# Residue replacements in a nanobody against bacteriophage Gp15

The target is the bacteriophage Gp15 protein from Lachnospiraceae.

Target sequence: MNANIILNRLPDRVEIGGKEYQIRSDFRTSILFEAMIRSTLNDKEKLIQMLHMYYPVIPQETGEAIKKAVWFYNCGREPQKEQCEKNHTKQEFKRHKTSYSFEQDAPYIYADFLREYKINLRRIESEELHWWEFNALFDSLSENSKIKKIMYWRTCDTAGMSRKEVQRINELRKYYKLEDELSCSAKISLAQRNQRMKDYVQKRFQEVNRRVET

Starting nanobody, numbered sequentially along its chain: QVQLVESGGGVVQTGDSLMLSCTVSGHTFSVYVAGWFRQTPRKQREFVAAIWSSDGSTIYGNSVKGRFTVSRDNAKNMVYLRMNSLKPEDTAVYFCAVALETYGIVLWPQLYDYWGQGTQVTVSS

Co-folded model of the target and the binder:
């Protein structure tokens, strides 16, 4: 269920099997979760880590706990019915440029939050910035933000630009090159890239969860 | 403050078993996770295994899964790594580490608060 971030209290608990369980809502947990799912651990070990990352007390119904953790990571959004992955092959993913990465672009994101919101991401006390708040603020960074400029340089269409402009863009692309091959087209918005990463996570762990349940 | 001492390393043959021990002293009530890492001279520290205090869950690095077992004895404040079917590739300095608080992640060395000095394991072919 999608929450109204203005009107509703942001979730720090989920209901599983008629009981309430605390879920770690600090934005850092979800940033680290993204890094963990890209690790070399196998899927079973990643699942065990996910449960320990999100639940101080792990529910006995682990299948539902996985679903609620994925729901929380997706900021309460329902699973995407549309299939951007349906029309993409592995080869097409490798041709598309990514627009940003929380790991690689961390210094720019840190500076943008400080400049635009007066939020120092390095000095936030535990539980003072909810993952859904962080995600909304990140998606809403202005066009003048460093990360938004970097995304423009990585993704802009150079057709019609002068040779000098194209040369500058190519230099910037080389300097800010991303290494993340899982991202979709370089022309997608920040919000769309976030959603595609979230859909990937949801699909991956839903498939693993079905195998564990059997 | 927590102090860690590893023991049980040595020279063994391919196919042998060995058990490493880690004595954990000090404020052991605060330990959330105990982990084992290993390092060779030209590589960064590799995750081997970890065990959570909360429920005794364990996870293993891909290279050791099925051969190694991590366990603990809370009464003795000991953490163990039983290594079976040892291979020359397992030759390394093995480190015990504990974390008082992590975001539930055991994989990365920088999230562990206290480390032992390491014990050498050498597997001859």
């Amino acid at each position: 269920m999608n929450a109204n971030i203005i009107l509703n209290r942001l979730p720090d608990r989920v209901e599983i099997g008629g009981k309430e369980y605390q879920i770690r809502s600090d934005f850092r947990t979800s940033i680290l979760f993204e890094a963990m799912i890209r690790s070399t651990l196998n899927d079973k070990e990643k699942l065990i880590q996910m449960l320990h990352m999100y639940y101080p007390v792990i529910p006995q119904e682990t299948g539902e706990a996985i679903k609620k953790a994925v729901w929380f990571y997706n900021c309460g959004r329902e699973p995407q019915k549309e299939q951007c992955e349906k029309n993409h092959t592995k080869q097409e993913f490798k041709r598309h440029k990514t627009s940003y990465s929380f790991e690689q672009d961390a210094p720019y994101i840190y500076a943008d939050f400080l400049r635009e919101y007066k939020i120092n991401l390095r000095r936030i006390e535990s539980e003072e910035l909810h993952w859904w708040e962080f995600n909304a603020l990140f998606d809403s960074l202005s066009e003048n933000s460093k990360i938004k400029k970097i995304m423009y340089w990585r993704t802009c269409d150079t057709a019609g630009m002068s040779r000098k402009e194209v040369q500058r863009i190519n230099e910037l692309r080389k300097y800010y090159k991303l290494e993340d091959e899982l991202s979709c087209s370089a022309k997608i918005s920040l919000a769309q890239r976030n959603q595609r990463m979230k859909d990937y996570v949801q699909k991956r762990f839903q498939e693993v969860n079905r195998r564990v349940e059997t | 403050q927590v102090q860690l001492v590893e023991s049980g390393g040595g020279v063994v043959q391919t196919g042998d078993s060995l058990m490493l021990s880690c004595t954990v002293s000090g404020h052991t009530f605060s330990v959330y996770v105990a982990g084992w890492f290993r390092q060779t001279p030209r590589k960064q520290r590799e995750f081997v295994a970890a065990i959570w205090s909360s429920d005794g869950s364990t996870i293993y690095g891909n290279s050791v899964k099925g051969r190694f077992t991590v366990s603990r004895d809370n009464a003795k404040n000991m953490v163990y790594l039983r290594m079976n079917s040892l291979k020359p590739e397992d030759t390394a300095v093995y480190f015990c580490a504990v974390a008082l608080e992590t975001y539930g992640i055991v994989l990365w060395p920088q999230l562990y608060d206290y480390w032992g000095q390491g014990t050498q394991v050498t597997v001859s072919s």

All structures and binding changes here are computational predictions, not experimental observations.

## Round 1: p.Trp52Ala

The replacement p.Trp52Ala is predicted to bind far worse than the starting design, which remains the reference. Trp52, in the nanobody's CDR2, rests against target Ile48, Gln49 and His52. Alanine's methyl group probably leaves that helix surface uncovered, and the variant cannot be placed confidently on the target.

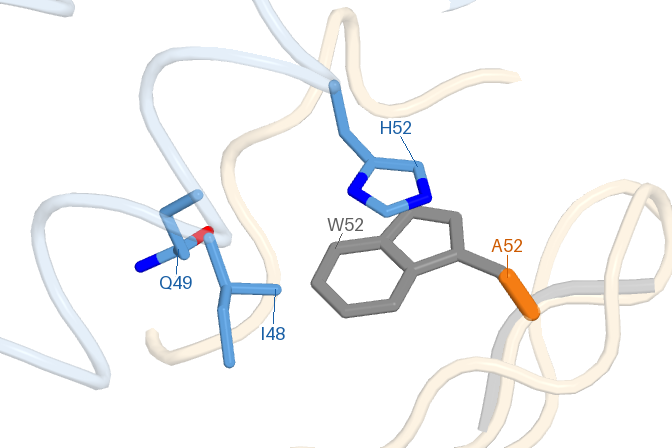
The p.Trp52Ala variant overlaid on the reference pose, with the old side chain gray, the new one orange and target Ile48, Gln49 and His52 blue. Dashes in these pictures mark polar contacts in a single prediction; some don't hold up in repeat predictions, and the text doesn't count them.

## Round 2: p.Trp52Asp

The predicted effect of p.Trp52Asp is strongly negative, so the reference stands. No reliable complex emerges. Aspartate is small and costly to strip of water, which likely makes it a poor substitute for a ring lying against target Ile48 and His52.

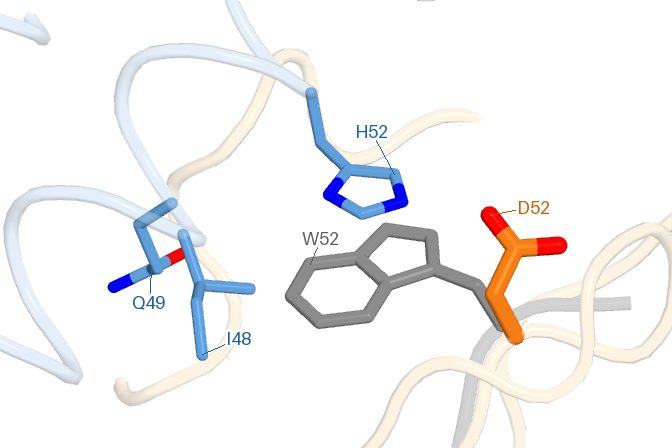
The p.Trp52Asp variant on the reference pose, beside target Ile48, Gln49 and His52.

## Round 3: p.Ser54Ala + p.Tyr103Val + p.Leu107Glu

The combination p.Ser54Ala + p.Tyr103Val + p.Leu107Glu is far inferior by the score and is dropped. In the reference, Ser54 only grazes target His52, while CDR3's Tyr103 meets target Arg28 and Leu32, and its Leu107 meets target Leu41. A charge beside that leucine is a plausible problem, but without a dependable pose or separate tests, no single replacement can be blamed.

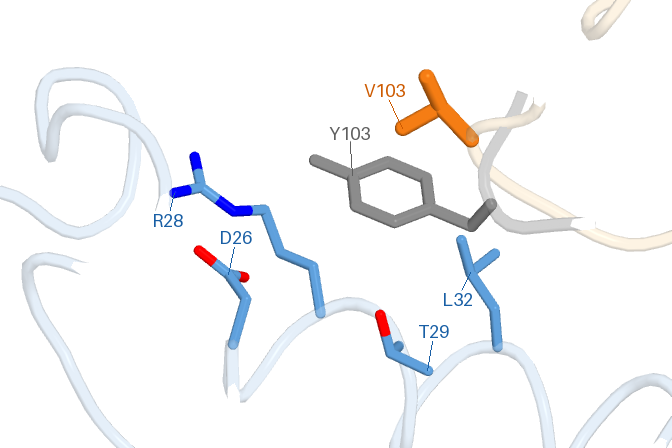
The p.Tyr103Val replacement on the reference pose, with target Asp26, Arg28, Thr29 and Leu32.

## Round 4: p.Tyr32Gln + p.Ile59Gln + p.Trp108Leu

Together, p.Tyr32Gln + p.Ile59Gln + p.Trp108Leu are predicted to be very damaging, leaving the reference unchanged. CDR1's Tyr32 hardly reaches the target, whereas binder Ile59 lies across target Glu45, Ile48 and Gln49, and binder Trp108 touches target Ala35. Losing hydrophobic surface may be why the variant finds no convincing position.

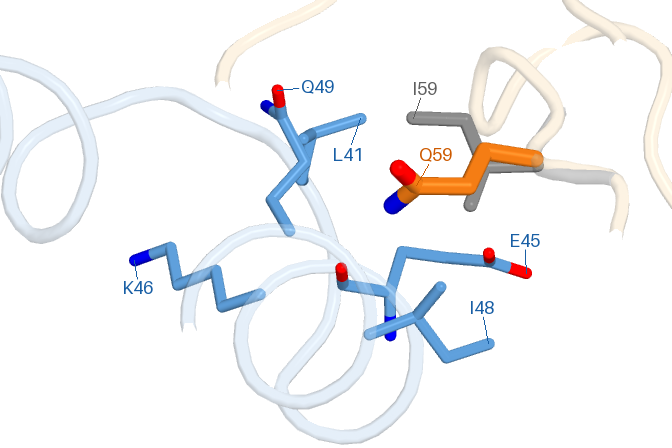
The p.Ile59Gln replacement on the reference pose, among target Leu41, Glu45, Lys46, Ile48 and Gln49.

## Round 5: p.Trp52Phe + p.Ser57Lys

With p.Trp52Phe + p.Ser57Lys, the nanobody is predicted to bind better and becomes the reference. Its Phe52 keeps a ring against target His52 but gives up Ile48 and Gln49, the latter now contacted by binder Ile105. Binder Lys57, like the serine, only brushes target Ile48 and His52. A smaller aromatic appears sufficient, though the contacts do not reveal which replacement brings the gain.

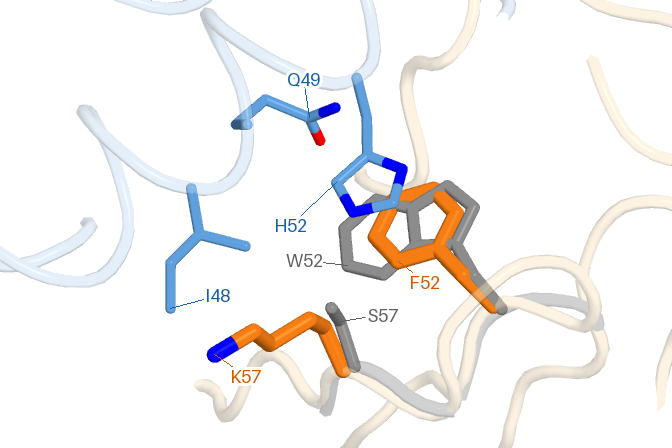
The p.Trp52Phe + p.Ser57Lys pair beside target Ile48, Gln49 and His52.

## Round 6: p.Tyr32Phe

The replacement p.Tyr32Phe is predicted to be tolerated, with no real gain, and is not kept. Removing the hydroxyl ends a hydrogen bond that the current reference makes to the backbone of target His52. Binder Phe52 and Lys57 pick up target Ile48, while binder Ile105 and Trp108 lose target Gln49 and Met36, respectively. These changes may cancel out.

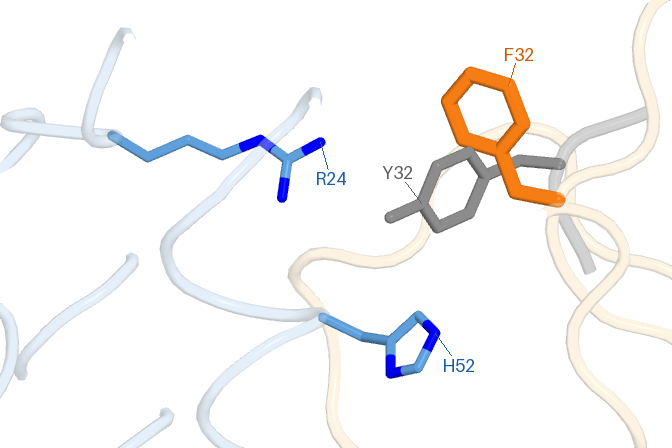
The p.Tyr32Phe replacement with target Arg24 and His52.

## Round 7: p.Val106Tyr + p.Trp108Asn

The pair p.Val106Tyr + p.Trp108Asn is predicted to bind much worse and is discarded. In the reference, Val106's backbone hydrogen-bonds to target Gln49, and Trp108 covers target Leu32, Ala35 and Met36. Tyrosine might crowd the first site and asparagine expose the second, but the modelled complex is too uncertain to tell.

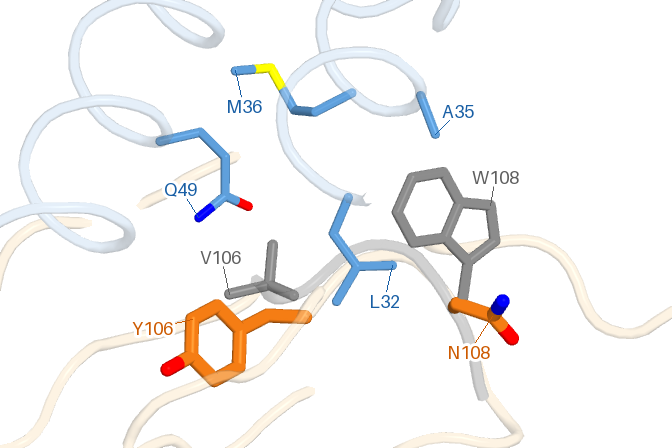
The p.Val106Tyr + p.Trp108Asn pair on the reference pose, with target Leu32, Ala35, Met36 and Gln49.

## Round 8: p.Trp108Tyr

By the score, p.Trp108Tyr is about level with the reference, which stays. Tyrosine gives up tryptophan's hydrophobic contacts and just skims target Ala35. The nanobody shifts, gaining contacts with target Ile48 and His52 while its Ile59 and Tyr103 lose some of theirs. Tryptophan thus seems dispensable here.

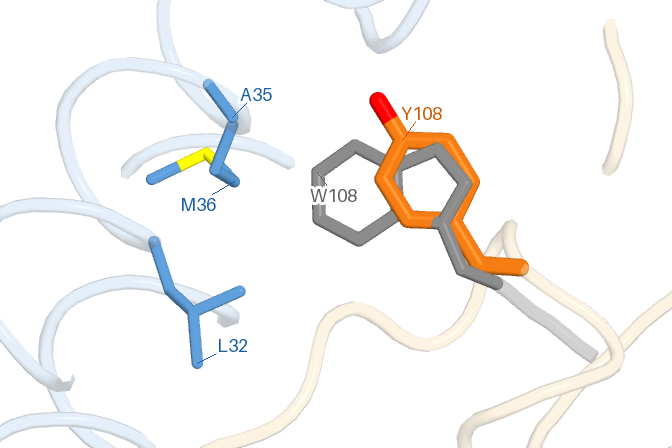
The p.Trp108Tyr replacement near target Leu32, Ala35 and Met36.

## Round 9: p.Phe52Ser + p.Trp108Leu

For p.Phe52Ser + p.Trp108Leu, the predicted effect is sharply negative, and neither is retained. The rings facing target His52 and the Leu32, Ala35 and Met36 patch both go, and no trustworthy pose remains. This fits the earlier losses of an aromatic at binder position 52, although the leucine may contribute.

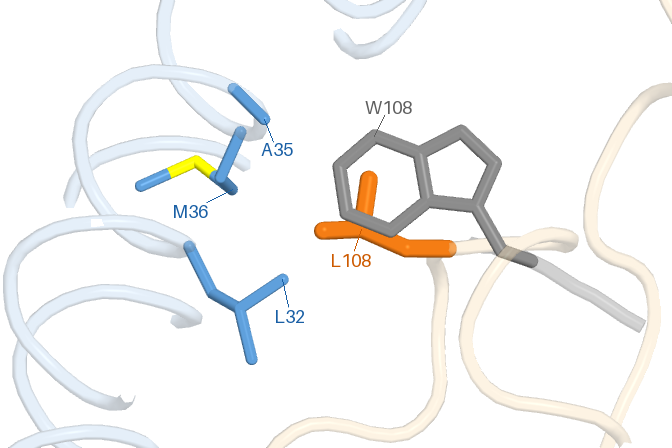
The p.Trp108Leu replacement with target Leu32, Ala35 and Met36.

## Round 10: p.Tyr103Ser + p.Trp108Arg + p.Leu111Phe

The set p.Tyr103Ser + p.Trp108Arg + p.Leu111Phe is superior by the score and becomes the reference. Binder Arg108 trades hydrophobic contact for a salt bridge with target Glu103. Binder Ser103 loses tyrosine's hydrogen bond to target Arg28 and most of its packing, while binder Phe111 has no lasting target contact.

Elsewhere, binder Thr102, Ile105 and Val106 settle against target Arg24, Ala35 and Gln49, respectively, as Ile105 leaves Gln49. The charge pair and repacked CDR3 may outweigh the losses, but no replacement is tested alone.

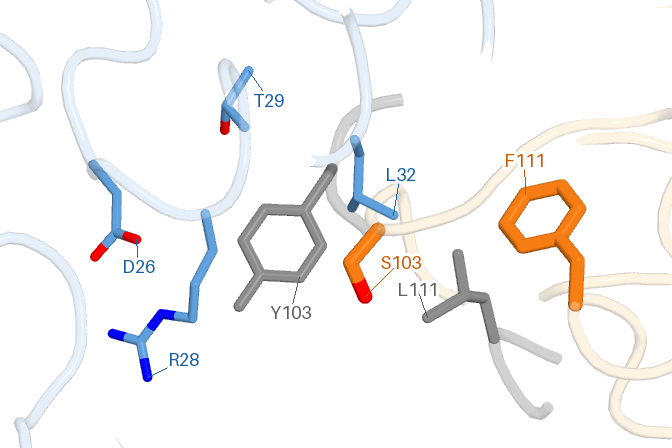
The p.Tyr103Ser + p.Leu111Phe replacements with target Asp26, Arg28, Thr29 and Leu32.

## Round 11: p.Phe52Leu + p.Val106Ser + p.Leu107Gln

Combining p.Phe52Leu + p.Val106Ser + p.Leu107Gln is predicted to be highly damaging, so the reference holds. Its Phe52 contacts target Ile48 and His52, its Val106 target Gln49, and its Leu107 target Ser39 and Leu41. Removing the ring while making the other two polar probably erodes this packing, and the variant's placement is unreliable.

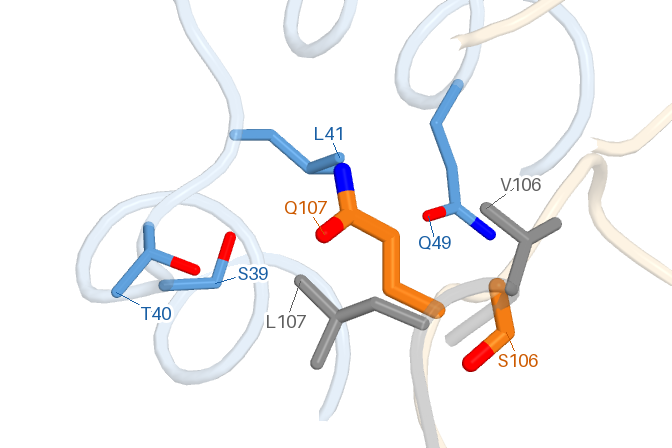
The p.Val106Ser + p.Leu107Gln replacements on the reference pose, with target Ser39, Thr40, Leu41 and Gln49.

## Round 12: p.Tyr32Lys

The replacement p.Tyr32Lys is predicted to be advantageous and joins the reference. Lysine loses tyrosine's hydrogen bond to the target His52 backbone and makes no persistent contact itself. Binder Thr102 now hydrogen-bonds to that backbone and to target Arg24, which it previously just leaned against. Binder Lys57 moves from target His52 to Ile48, and binder Leu107 leaves target Ser39.

The benefit looks indirect. Removing the hydroxyl cannot be the whole explanation, since phenylalanine brought no gain in an earlier reference.

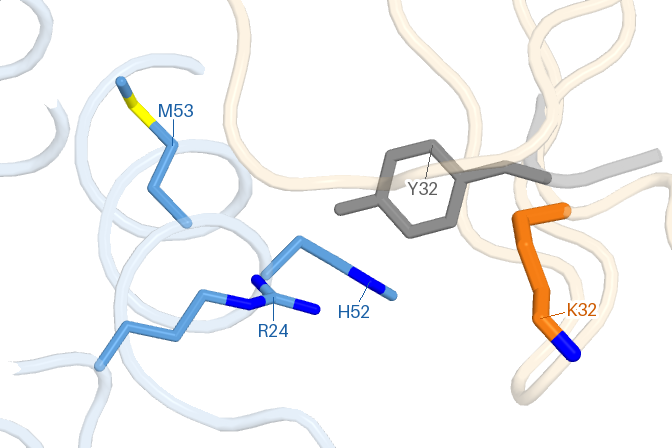
The p.Tyr32Lys replacement with target Arg24, His52 and Met53.

## Round 13: p.Thr102Gln + p.Val106Tyr

The p.Thr102Gln + p.Val106Tyr variant is far inferior by the score and is set aside. No credible pose results. Longer glutamine may miss threonine's hydrogen bonds to target Arg24 and His52, and tyrosine may not fit beside target Gln49. Both variants with binder Tyr106 fare badly, but neither isolates it.

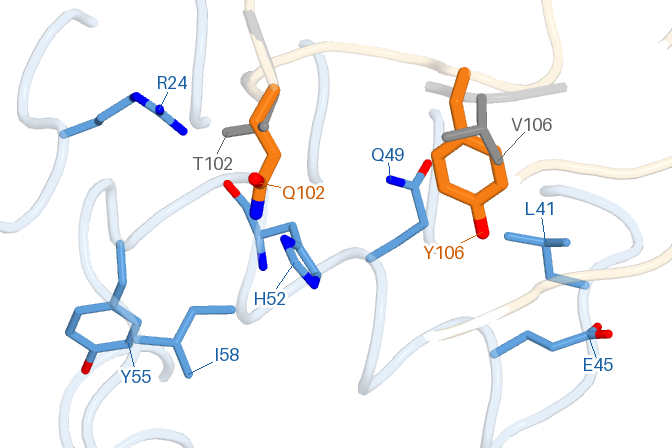
The p.Thr102Gln + p.Val106Tyr pair on the reference pose, with target residues including Arg24, Gln49 and His52.

## Round 14: p.Thr102His + p.Gly104Thr

Binding is predicted to be much worse with p.Thr102His + p.Gly104Thr, and the reference stays. Binder Gly104 hydrogen-bonds through its backbone to target Gln49, an approach that a branched side chain could obstruct. Histidine may also disrupt the bonds to target Arg24 and His52. With the pose unresolved, both explanations are tentative.

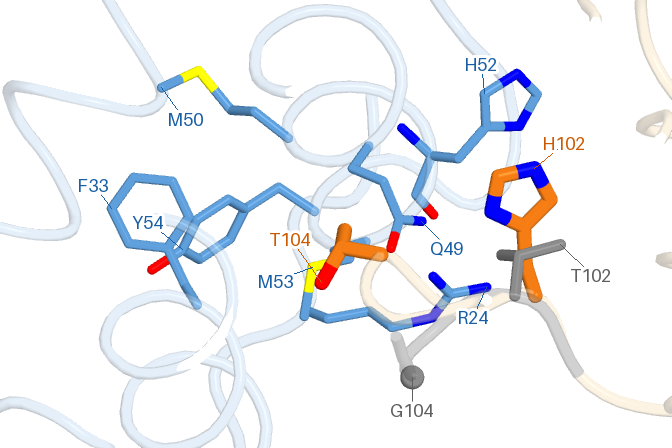
The p.Thr102His + p.Gly104Thr pair on the reference pose, with target residues including Arg24, Gln49, His52 and Met53.

## Round 15: p.Lys57Leu + p.Thr102Asp + p.Ile105Asp

The predicted effect of p.Lys57Leu + p.Thr102Asp + p.Ile105Asp is strongly negative, and none is carried forward. Binder Leu57 still touches target Ile48, and binder Asp102 swaps threonine's hydrogen bonds for a salt bridge with target Arg24. Binder Asp105 leaves target Leu32 and Ala35, sits against Met36 and Met53, and hydrogen-bonds to Gln49. The pose shifts, and binder Gly104 loses its bond to that glutamine. Burying a carboxylate among methionines may cost more than the new polar contacts return, though the three effects cannot be separated.

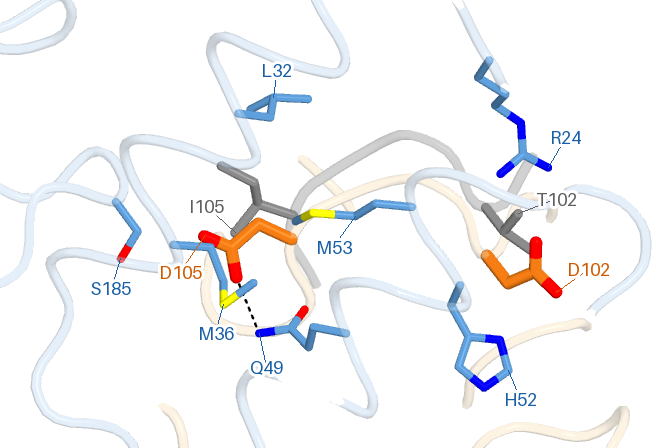
The p.Thr102Asp + p.Ile105Asp replacements with target residues including Arg24, Leu32, Met36, Gln49 and Met53.

## The final design and what the predictions favor

The best design is the round 12 reference, carrying p.Tyr32Lys + p.Trp52Phe + p.Ser57Lys + p.Tyr103Ser + p.Trp108Arg + p.Leu111Phe. It is predicted to bind far better than the start, with a confidently modelled interface.

Final sequence: QVQLVESGGGVVQTGDSLMLSCTVSGHTFSVKVAGWFRQTPRKQREFVAAIFSSDGKTIYGNSVKGRFTVSRDNAKNMVYLRMNSLKPEDTAVYFCAVALETSGIVLRPQFYDYWGQGTQVTVSS

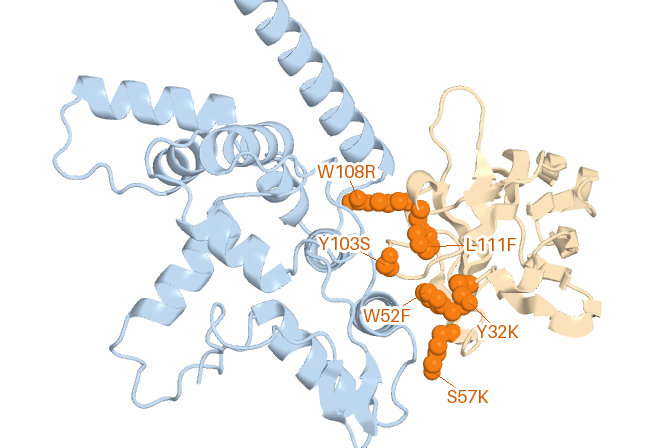
The final complex, with the target pale blue, the nanobody pale orange and side chains that differ from the start as orange spheres.

In CDR2, the predictions favor an aromatic at position 52 and a hydrophobic Ile59 against the target helix spanning Glu45 to His52. Polar contacts surround them: binder Asp55 bonds to target His52, and binder Lys65 and the Tyr60 backbone engage target Glu45.

In CDR3, they favor a compact hydrogen-bonding Thr102 near target Arg24 and His52, with binder Gly104 and Val106 offering their backbones to target Gln49. Hydrophobic Ile105 suits target Leu32, Ala35 and Met36, as binder Leu107 suits target Leu41. Binder position 108 is more permissive, accepting tyrosine or, in combination, an arginine that reaches target Glu103. Lysine is favored at binder position 32 despite lacking steady contact.

The clearest thing to avoid is a small or acidic residue at binder position 52. On the weaker evidence of combined replacements, the predictions also disfavor extra bulk at binder positions 102, 104 and 106, and polar or charged side chains at 59, 105 and 107.